# Antibody design against a death-on-curing family toxin

The target is a type II toxin-antitoxin system death-on-curing family toxin from Bacteroidota.

Target sequence: MEYLTKKDIILINQMTIKQHGGNFVPPFNFLNESTVDYLIEAVGGELFGTPVYPKISDKAGLYMFNIISGHAFQDGNKRTGLEVVLLFLKLNDSILK

Starting antibody Fv, with VH and VL each numbered sequentially: VH: EVQLVESGGGLVQPGGSLRLSCAASGFTISSYLIHWVRQAPGKGLEWVGAIILDFDSTNYADSVKGRFTISADTSKNTAYLQMNSLRAEDTAVYYCARVRGAYSFDAMAYWGQGTLVTVSS VL: DIQMTQSPSSLSASVGDRVTITCRASQVINNDLAWYQQKPGKAPKLLIYAADKLQSGVPSRFSGSGSGTDFTLTISSLQPEDFATYYCQQYYSIPVTFGQGTKVEIK

Predicted structure:
């Protein structure tokens, strides 16, 4: 299972603001940085050797929920959340048909 | 499992050319930042350059800029290092490496075994 | 370019010793610092990323610390298989750069 890093998520938000416009507050455009920190630790997390989020769809949901509903950034959360999930699915070759 | 395998190393004369290959398995090479790193015999590690094919983005060390070109072929899941105008100081083992993440510069978590290039008269 | 300076260049230690290797960056690199182990004839192996995070599959006797410009790799109890050369590497800016290496020899 291939995961995105915090730096990947930051870069994706920066790119979507450049392409589509929106507010950007330096250095990384965070509104709620802690929700991204939680996301990065949780998405691959295990309890007693068992994955907390075993399905790829559950992991994708965690990415989207924490970025969008968690208001991770000042702006571009919807586009960032979508692009993060699309990249995550592409890296794992698990695009649902 | 993630694997990288370099090939194409050998003996070449100064001024010559050589193309190295980095065959990837267990992941799609176009979606990841791929580094080339070299190590002269008995010396430390030196970054050569990097590519991320999804963005058509390449970066090179000053010591090789203008002489080396990094490319990739998604149909073969392979990155390439084209080395032209070779010099004795280019003699090294050449590694390809993939980062922990996808697009961002990060620690190099996966390395190939390396391929030796010897530039000698 | 950011220069990475390791100390010492080499050291000799006994099995069970606590070993520390330092790495200094010529400018602030935050925590964008990795440590690699390389054995003769082999590719480097990632030990530590983000200055203090242990790579999957790396023994817990390895740890990293530091931020900004000064970083340390620690081996809490040296084992015979830890005979190797260790490199630090910054990935804060291009070109990414490596320290000159520290050779660890087991007595």
């Amino acid at each position: 299972m291939e995961y995105l890093t915090k730096k990947d998520i930051i870069l994706i938000n920066q790119m979507t603001i450049k392409q589509h416009g929106g507010n950007f507050v330096p250095p990384f455009n965070f509104l709620n940085e802690s929700t991204v920190d939680y996301l990065i630790e949780a998405v691959g997390g295990e309890l007693f050797g068992t994955p907390v989020y075993p399905k790829i769809s559950d992991k994708a949901g965690l990415y989207m929920f924490n970025i969008i509903s968690g208001h991770a950034f000042q702006d571009g959360n919807k586009r960032t959340g979508l692009e993060v999930v699309l990249l995550f699915l592409k890296l794992n070759d698990s695009i649902l048909k | 499992e993630v694997q990288l395998v370099e090939s194409g190393g050998g003996l070449v004369q100064p001024g010559g050319s050589l193309r190295l290959s980095c065959a990837a398995s267990g992941f799609t090479i176009s979606s990841y930042l791929i580094h080339w790193v070299r190590q002269a015999p008995g010396k430390g590690l030196e970054w050569v350059g990097a590519i991320i094919l999804d963005f058509d983005s390449t970066n090179y060390a000053d010591s090789v800029k203008g002489r080396f070109t990094i490319s990739a072929d998604t149909s073969k899941n392979t990155a390439y290092l084209q080395m032209n105008s070779l010099r004795a100081e280019d003699t090294a083992v050449y590694y390809c490496a993939r980062v922990r993440g996808a697009y961002s510069f990060d620690a190099m978590a996966y390395w190939g075994q390396g391929t030796l290039v010897t530039v000698s008269s | 370019d950011i220069q990475m300076t390791q100390s010492p260049s080499s050291l000799s230690a006994s099995v069970g010793d606590r070993v520390t290797i330092t790495c200094r960056a010529s400018q602030v690199i935050n925590n964008d610092l990795a440590w690699y182990q390389q054995k003769p004839g082999k590719a480097p192996k990632l030990l530590i990323y983000a200055a203090d995070k242990l790579q999957s599959g790396v023994p817990s006797r390895f740890s990293g610390s530091g931020s900004g410009t000064d970083f340390t790799l620690t081996i809490s109890s040296l084992q015979p298989e830890d005979f190797a050369t260790y490199y630090c590497q910054q990935y804060y800016s291009i070109p990414v750069t490596f320290g000159q290496g520290t050779k660890v020899e087991i007595k």

All structures and binding effects described here are computed predictions, and none has been measured.

## 1. VH S31V/A102L

What happens when CDR-H1 and CDR-H3 each receive a larger, hydrophobic side chain?

Prediction: Affinity is lower than for the starting design, which remains the running best. VH Ser31 hydrogen-bonds to target Lys90, while VH Ala102 rests against target Leu91 and bonds through its backbone to target Asp8. The mutant has no reliable pose. Valine lacks serine's hydroxyl and leucine may crowd the helices, but the two effects cannot be separated.

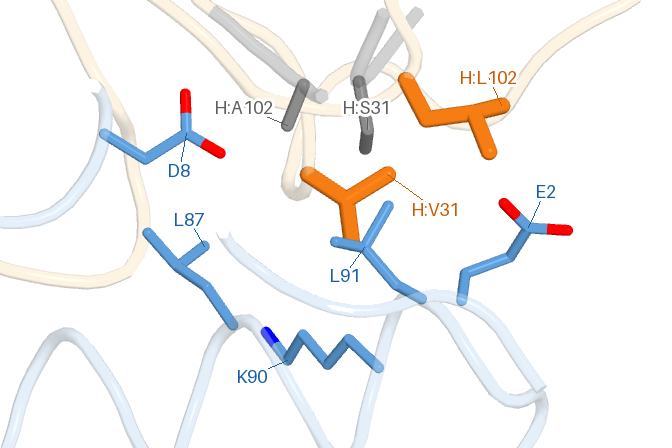
VH S31V/A102L near target Glu2, Asp8, Leu87, Lys90 and Leu91, with old side chains gray, new ones orange and target residues blue. Dashes in these pictures mark polar contacts in a single prediction; the description keeps to bonds found in a majority of the models.

## 2. VH F105A

Can alanine stand in for this CDR-H3 phenylalanine?

Prediction: The mutant comes out behind, and no dependable binding mode emerges. VH Phe105 hydrogen-bonds to target Lys7 through its backbone, which alanine also has. The bulky side chain may therefore matter indirectly, by supporting the loop.

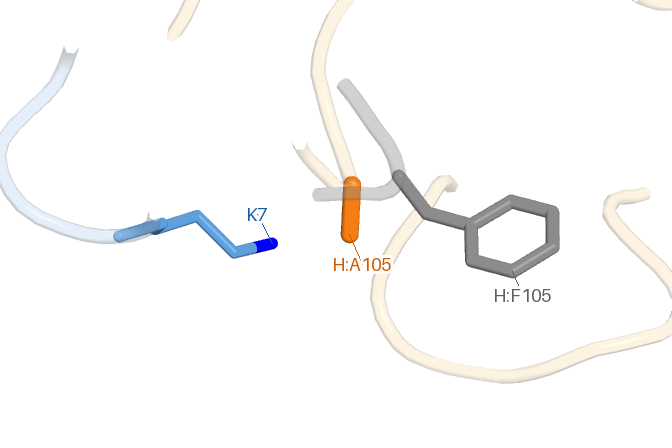
VH F105A laid onto the earlier design's pose, beside target Lys7.

## 3. VL Y91L

How does leucine compare with tyrosine in CDR-L3?

Prediction: The substitution is damaging. VL Tyr91 only grazes target Lys7, yet with leucine the antibody cannot be placed confidently. So faint a contact does not explain the result.

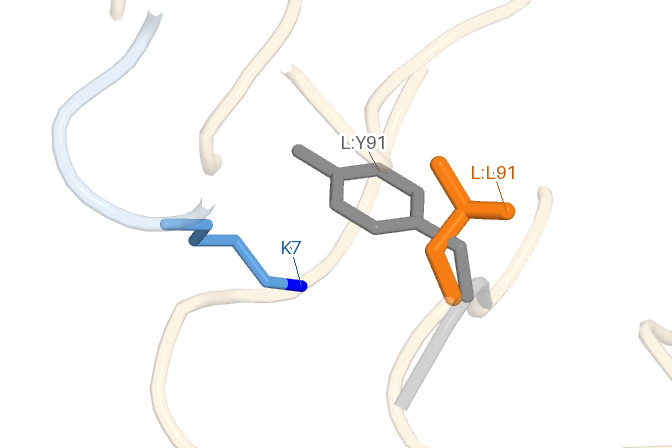
VL Y91L laid onto the earlier design's pose, beside target Lys7.

## 4. VH F105I

What does a branched aliphatic side chain do at VH position 105?

Prediction: It is tolerated, with no clear gain, so the starting design stays. The backbone hydrogen bond to target Lys7 fades to a glancing contact. Since isoleucine serves where alanine does not, hydrophobic bulk seems more important than an aromatic ring.

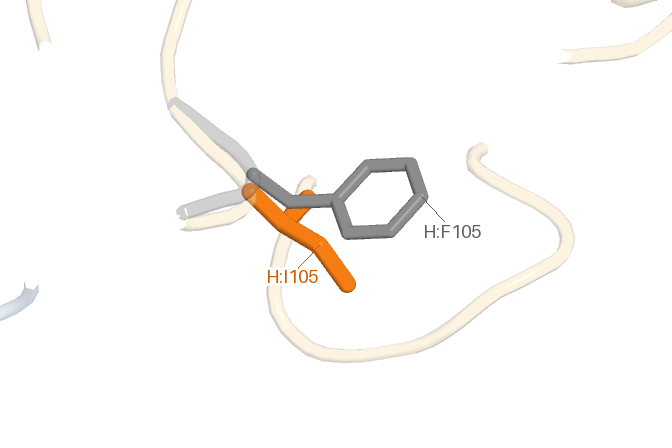
VH F105I, with no target residue close enough to be drawn.

## 5. VH Y32R

What follows from placing a positive charge in CDR-H1?

Prediction: Affinity is higher, and this mutant becomes the running best. VH Tyr32 lies against target Leu91. Arginine keeps that contact and adds a salt bridge to Glu2, in a target loop. Nearby, VH Ser31 trades its hydrogen bond to target Lys90 for packing. Arginine plausibly suits the site because its long stem can meet a leucine while its charged tip reaches an acid.

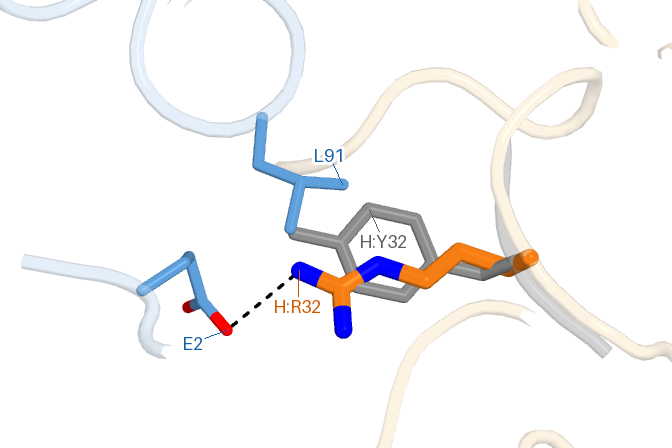
VH Y32R with target Glu2 and Leu91.

## 6. VH V99I

Does one extra carbon near the base of CDR-H3 matter?

Prediction: Affinity is lower than for the running best. Neither valine nor isoleucine makes lasting contact with the target. Farther along the loop, VH Ser104 stops packing against target Asp8 and gains a hydrogen bond to its backbone. The added bulk may shift the loop, though the contacts give no clear cause.

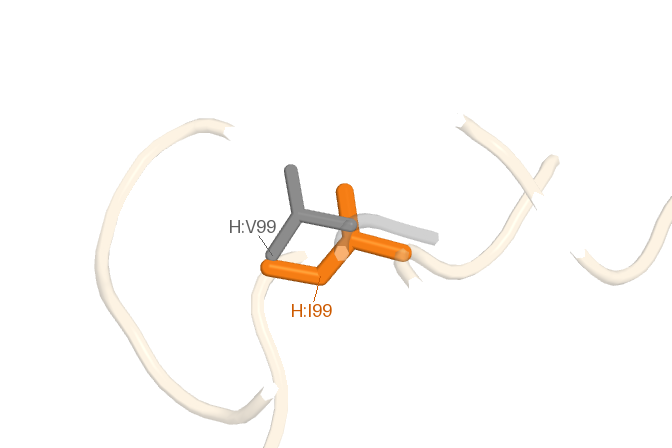
VH V99I, with no target residue within drawing range.

## 7. VL Y91N

How does a small, neutral amide fare in CDR-L3?

Prediction: The mutant comes out about level and is not carried forward. Where tyrosine only brushes target Lys7, VL Asn91 hydrogen-bonds to it through the antibody backbone. An added hydrogen bond need not raise predicted affinity.

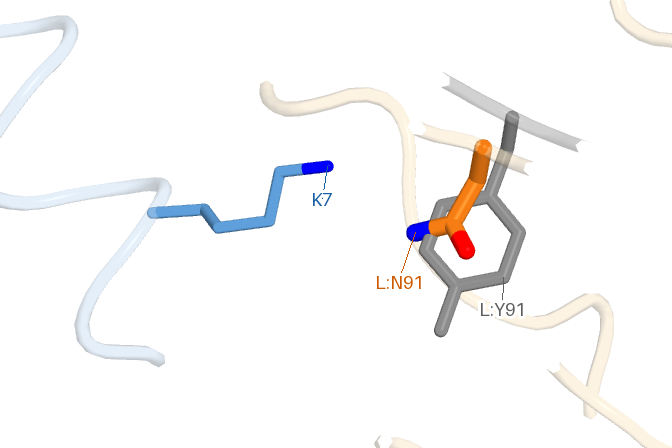
VL Y91N with target Lys7.

## 8. VH S104P

What is the effect of proline at this CDR-H3 position?

Prediction: The substitution is severely damaging. VH Ser104 nestles against target Lys7 and Asp8, hydrogen-bonding to Asp8 through both side chain and backbone. Proline has neither a hydroxyl nor a backbone NH, and it restricts the loop's shape. Losing those donors beside a carboxylate probably explains why no credible pose remains.

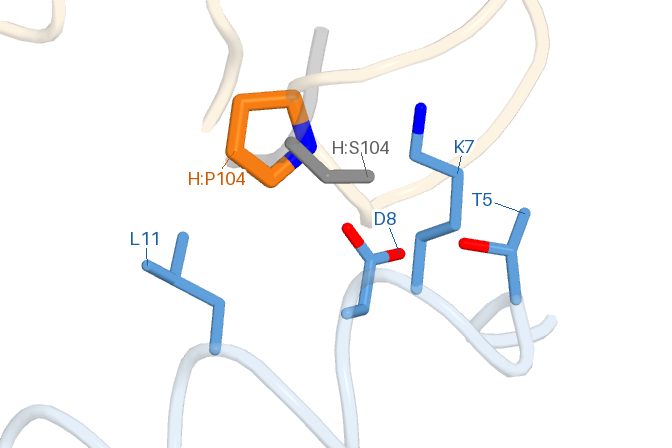
VH S104P laid onto the earlier design's pose, near target Thr5, Lys7, Asp8 and Leu11.

## 9. VH R32M

What happens if VH position 32 stays long but becomes neutral?

Prediction: Affinity is lower, so arginine stays. Methionine still touches target Leu91 but cannot form the salt bridge to target Glu2. VH Tyr110 picks up a hydrogen bond to Glu2, VH Ser31 regains its bond to target Lys90, and VH Tyr103 meets target Leu11, while VH Ser104 loses packing on target Asp8. These adjustments apparently do not replace the charge pair.

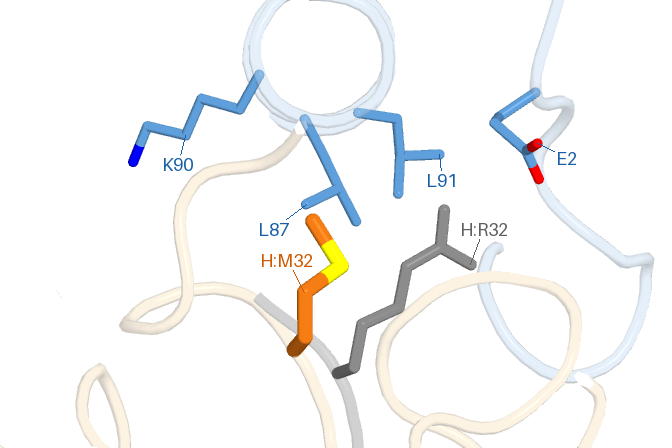
VH R32M with target Glu2, Leu87, Lys90 and Leu91.

## 10. VH R98Y/R100F

How does the design respond when two CDR-H3 arginines become aromatic?

Prediction: The mutant comes out far behind, without a trustworthy pose. In the running best, VH Arg98 forms a salt bridge with target Glu2, and VH Arg100 just reaches target Thr5. Removing positive charge near Glu2 is a plausible cause, as is forcing rings into the loop. Neither substitution can be blamed individually.

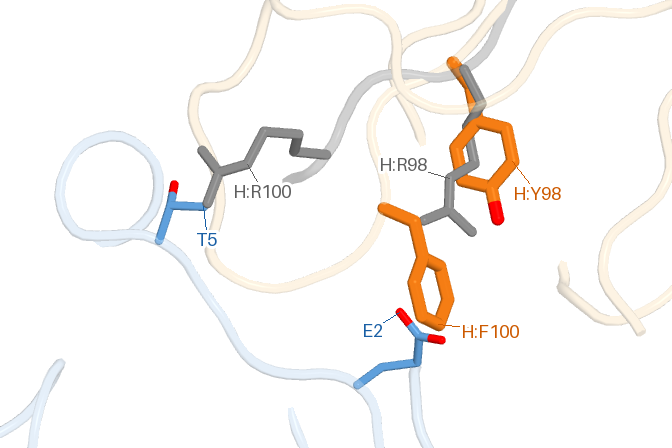
VH R98Y/R100F laid onto the earlier design's pose, near target Glu2 and Thr5.

## 11. VH F105L

What does leucine do in place of the CDR-H3 phenylalanine?

Prediction: It is advantageous, and the running best now carries VH Y32R/F105L. Leucine gives up the backbone hydrogen bond to target Lys7 and scarcely touches that residue. Elsewhere, VH Thr28 settles against target Lys90 and VH Phe55 against target Ile12. The salt bridge from VH Arg98 to target Glu2 disappears, as does the backbone bond from VH Ala102 to target Asp8.

The benefit seems indirect, perhaps a reseating of the loops. The contacts do not show why leucine helps where isoleucine, tried in the starting design, makes little difference.

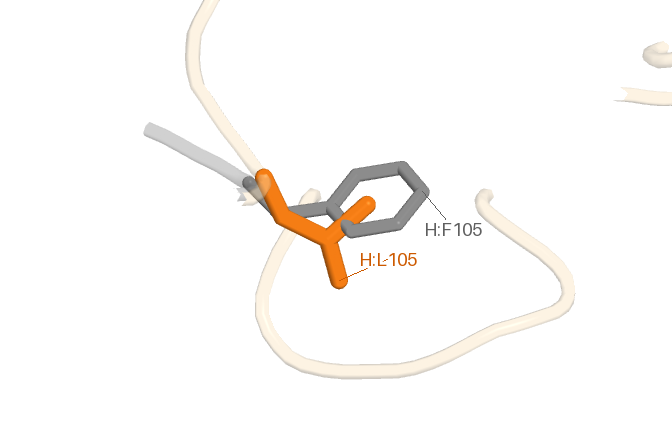
VH F105L, with no target residue near enough to be shown.

## 12. VL Y91E

What does a negative charge do in CDR-L3?

Prediction: Affinity is lower. Tyrosine's faint contact with target Lys7 becomes a hydrogen bond from the antibody backbone, but glutamate forms no salt bridge. VH Ala102 and Ser104 gain hydrogen bonds to target Asp8, while VH Thr28 loses target Lys90, and VH Phe55 and Tyr103 lose target Ile12. The lost packing may outweigh the new bonds.

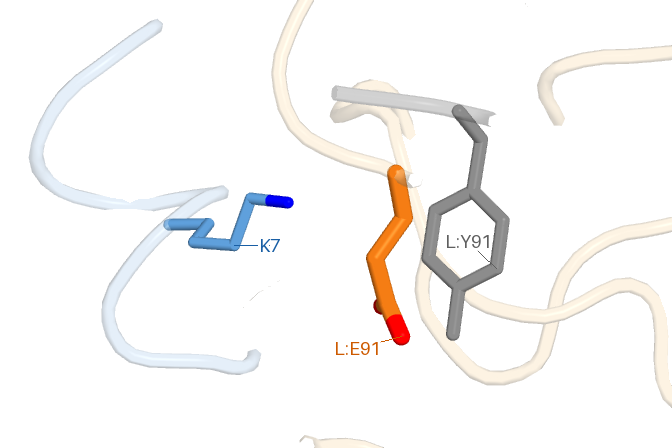
VL Y91E with target Lys7.

## 13. VH T28S/Y103N

What comes of smaller side chains in both CDR-H1 and CDR-H3?

Prediction: The mutant comes out behind. VH Thr28 leans on target Lys90, whereas serine makes no stable contact. VH Tyr103 packs against target Ile12 and Leu87 and bonds through its backbone to target Asp8. Asparagine instead hydrogen-bonds to target Thr5 and lies against target Lys7, in a different overall pose. Losing a ring from a hydrophobic patch is a reasonable explanation, but the substitutions are not tested separately.

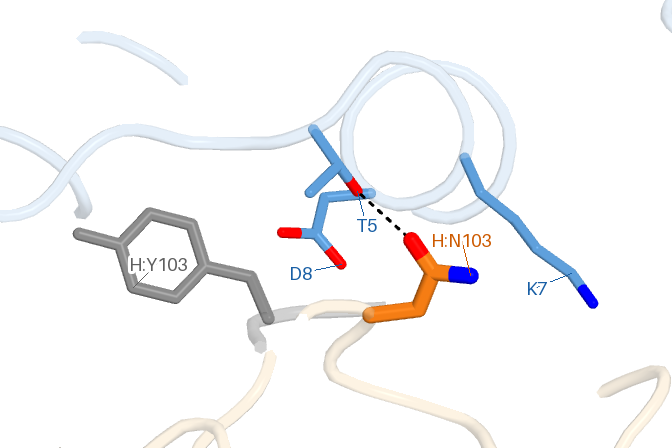
VH Y103N near target Thr5, Lys7 and Asp8, with the old binder laid onto the new pose.

## 14. VH A102P/S104N

What happens with proline and asparagine on either side of VH Tyr103?

Prediction: Affinity is much higher, and both substitutions join the running best. Proline keeps alanine's packing against target Leu87 and Leu91 and extends it to Asp8. Serine's contacts center on target Lys7 and Asp8; asparagine hydrogen-bonds to Asp8 and the Lys7 backbone, and also touches target Leu11.

In CDR-H2, VH Ile52 gains target Met15, and VH Phe55 leaves target Ile12 for Thr16 and Glu83. VH Tyr103 loses its backbone bond to target Asp8, and VL Asp32 loses its salt bridge to target Lys7. Proline may stiffen the loop while asparagine preserves hydrogen bonding, but the credit belongs to the pair.

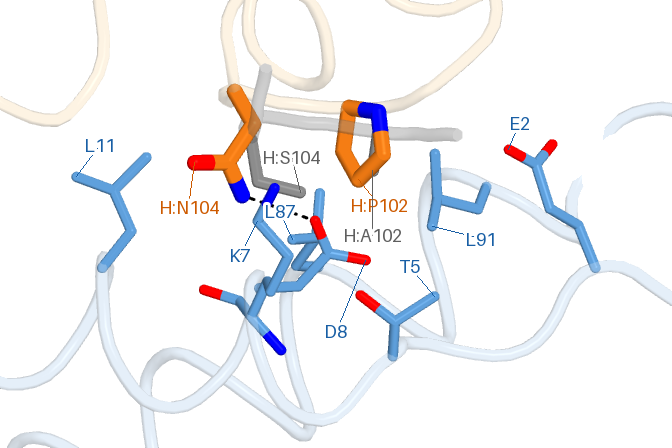
VH A102P/S104N among target Glu2, Thr5, Lys7, Asp8, Leu11, Leu87 and Leu91.

## 15. VH D54S

What is the effect of removing a negative charge from CDR-H2?

Prediction: The substitution is strongly damaging, and the pose becomes uncertain. VH Asp54 forms a salt bridge with target Lys90 but also sits near the like-charged target Glu83. Serine removes both attraction and repulsion, so the result suggests that the attraction matters more.

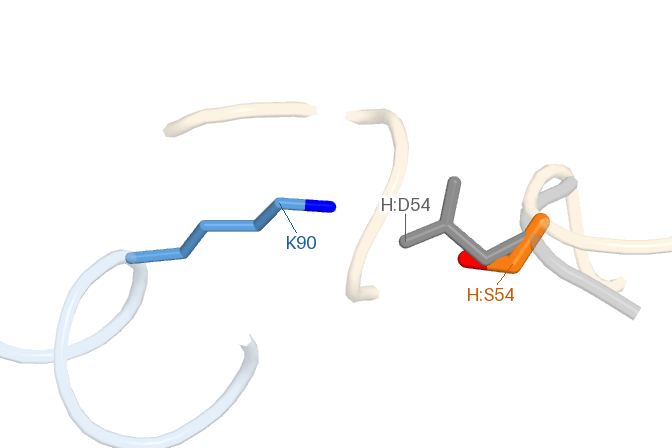
VH D54S laid onto the earlier design's pose, beside target Lys90.

## 16. VH R32A

How does alanine fare at this CDR-H1 position?

Prediction: The mutant falls far behind, with no convincing placement on the target. VH Arg32 now supplies the remaining salt bridge to target Glu2. Alanine has neither the reach nor the charge, which probably leaves that edge of the interface unanchored.

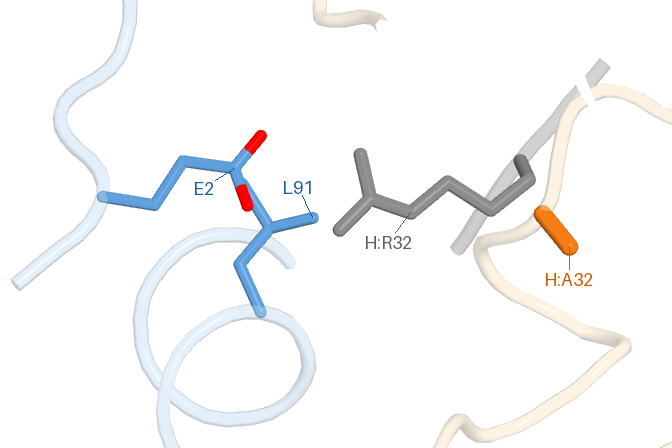
VH R32A laid onto the earlier design's pose, near target Glu2 and Leu91.

## 17. VH R32Y

What happens when the original tyrosine returns?

Prediction: Affinity is much lower. Tyrosine cannot reproduce the salt bridge to target Glu2, and no reliable pose is found, although the starting design accommodates this residue. There, VH Arg98 also pairs with Glu2. With that bridge gone, the design may depend more heavily on VH Arg32.

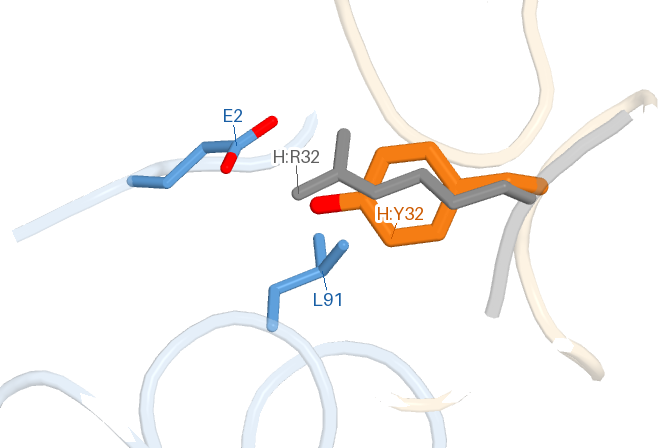
VH R32Y laid onto the earlier design's pose, near target Glu2 and Leu91.

## 18. VH S30N

How does an amide compare with a hydroxyl in CDR-H1?

Prediction: Affinity is essentially unchanged, and the running best stays. VH Ser30 hydrogen-bonds to target Lys90, which asparagine only skims. That bond appears dispensable, perhaps because VH Asp54 already engages the lysine.

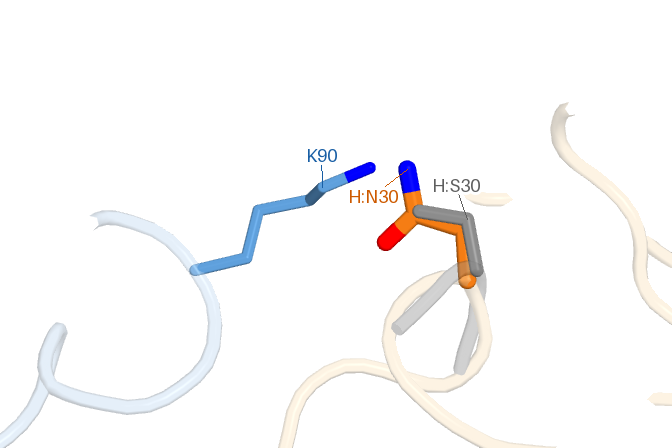
VH S30N with target Lys90.

## What the target wants from a binder

The best design overall is mutant 14, carrying VH Y32R/A102P/S104N/F105L with VL unchanged. Its predicted affinity is far higher than that of the starting design, and its modelled interface is confident.

Final sequence: VH: EVQLVESGGGLVQPGGSLRLSCAASGFTISSRLIHWVRQAPGKGLEWVGAIILDFDSTNYADSVKGRFTISADTSKNTAYLQMNSLRAEDTAVYYCARVRGPYNLDAMAYWGQGTLVTVSS VL: DIQMTQSPSSLSASVGDRVTITCRASQVINNDLAWYQQKPGKAPKLLIYAADKLQSGVPSRFSGSGSGTDFTLTISSLQPEDFATYYCQQYYSIPVTFGQGTKVEIK

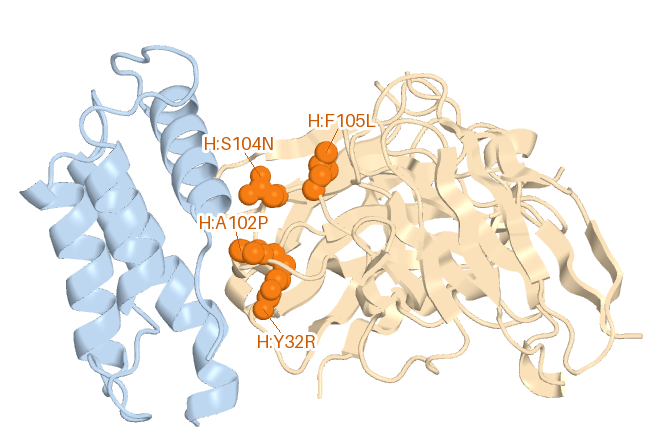
The whole final complex, with the target pale blue, the binder pale orange and side chains that differ from the start as orange spheres.

The predictions favor two charged anchors: arginine at VH 32 for target Glu2, and aspartate at VH 54 for target Lys90. They also favor nonpolar cover for the target's helices, with VH Ile52 and Phe55 on Met15, VH Tyr103 on Ile12, Met15 and Leu87, and VH Pro102 on Leu87 and Leu91. Target Lys7 and Asp8 suit a hydrogen-bonding side chain at VH 104, where asparagine paired with Pro102 does best. VH 105 seems to need hydrophobic bulk, preferably leucine, despite making little direct contact.

The predictions argue against neutralizing either anchor, and against proline at VH 104, alanine at VH 105, isoleucine at VH 99, or leucine or glutamate at VL 91. Shrinking VH Tyr103 also looks risky, though it is tried only alongside another substitution. Throughout, the modelled designs gain more from well-placed charges and close packing than from added hydrogen bonds alone.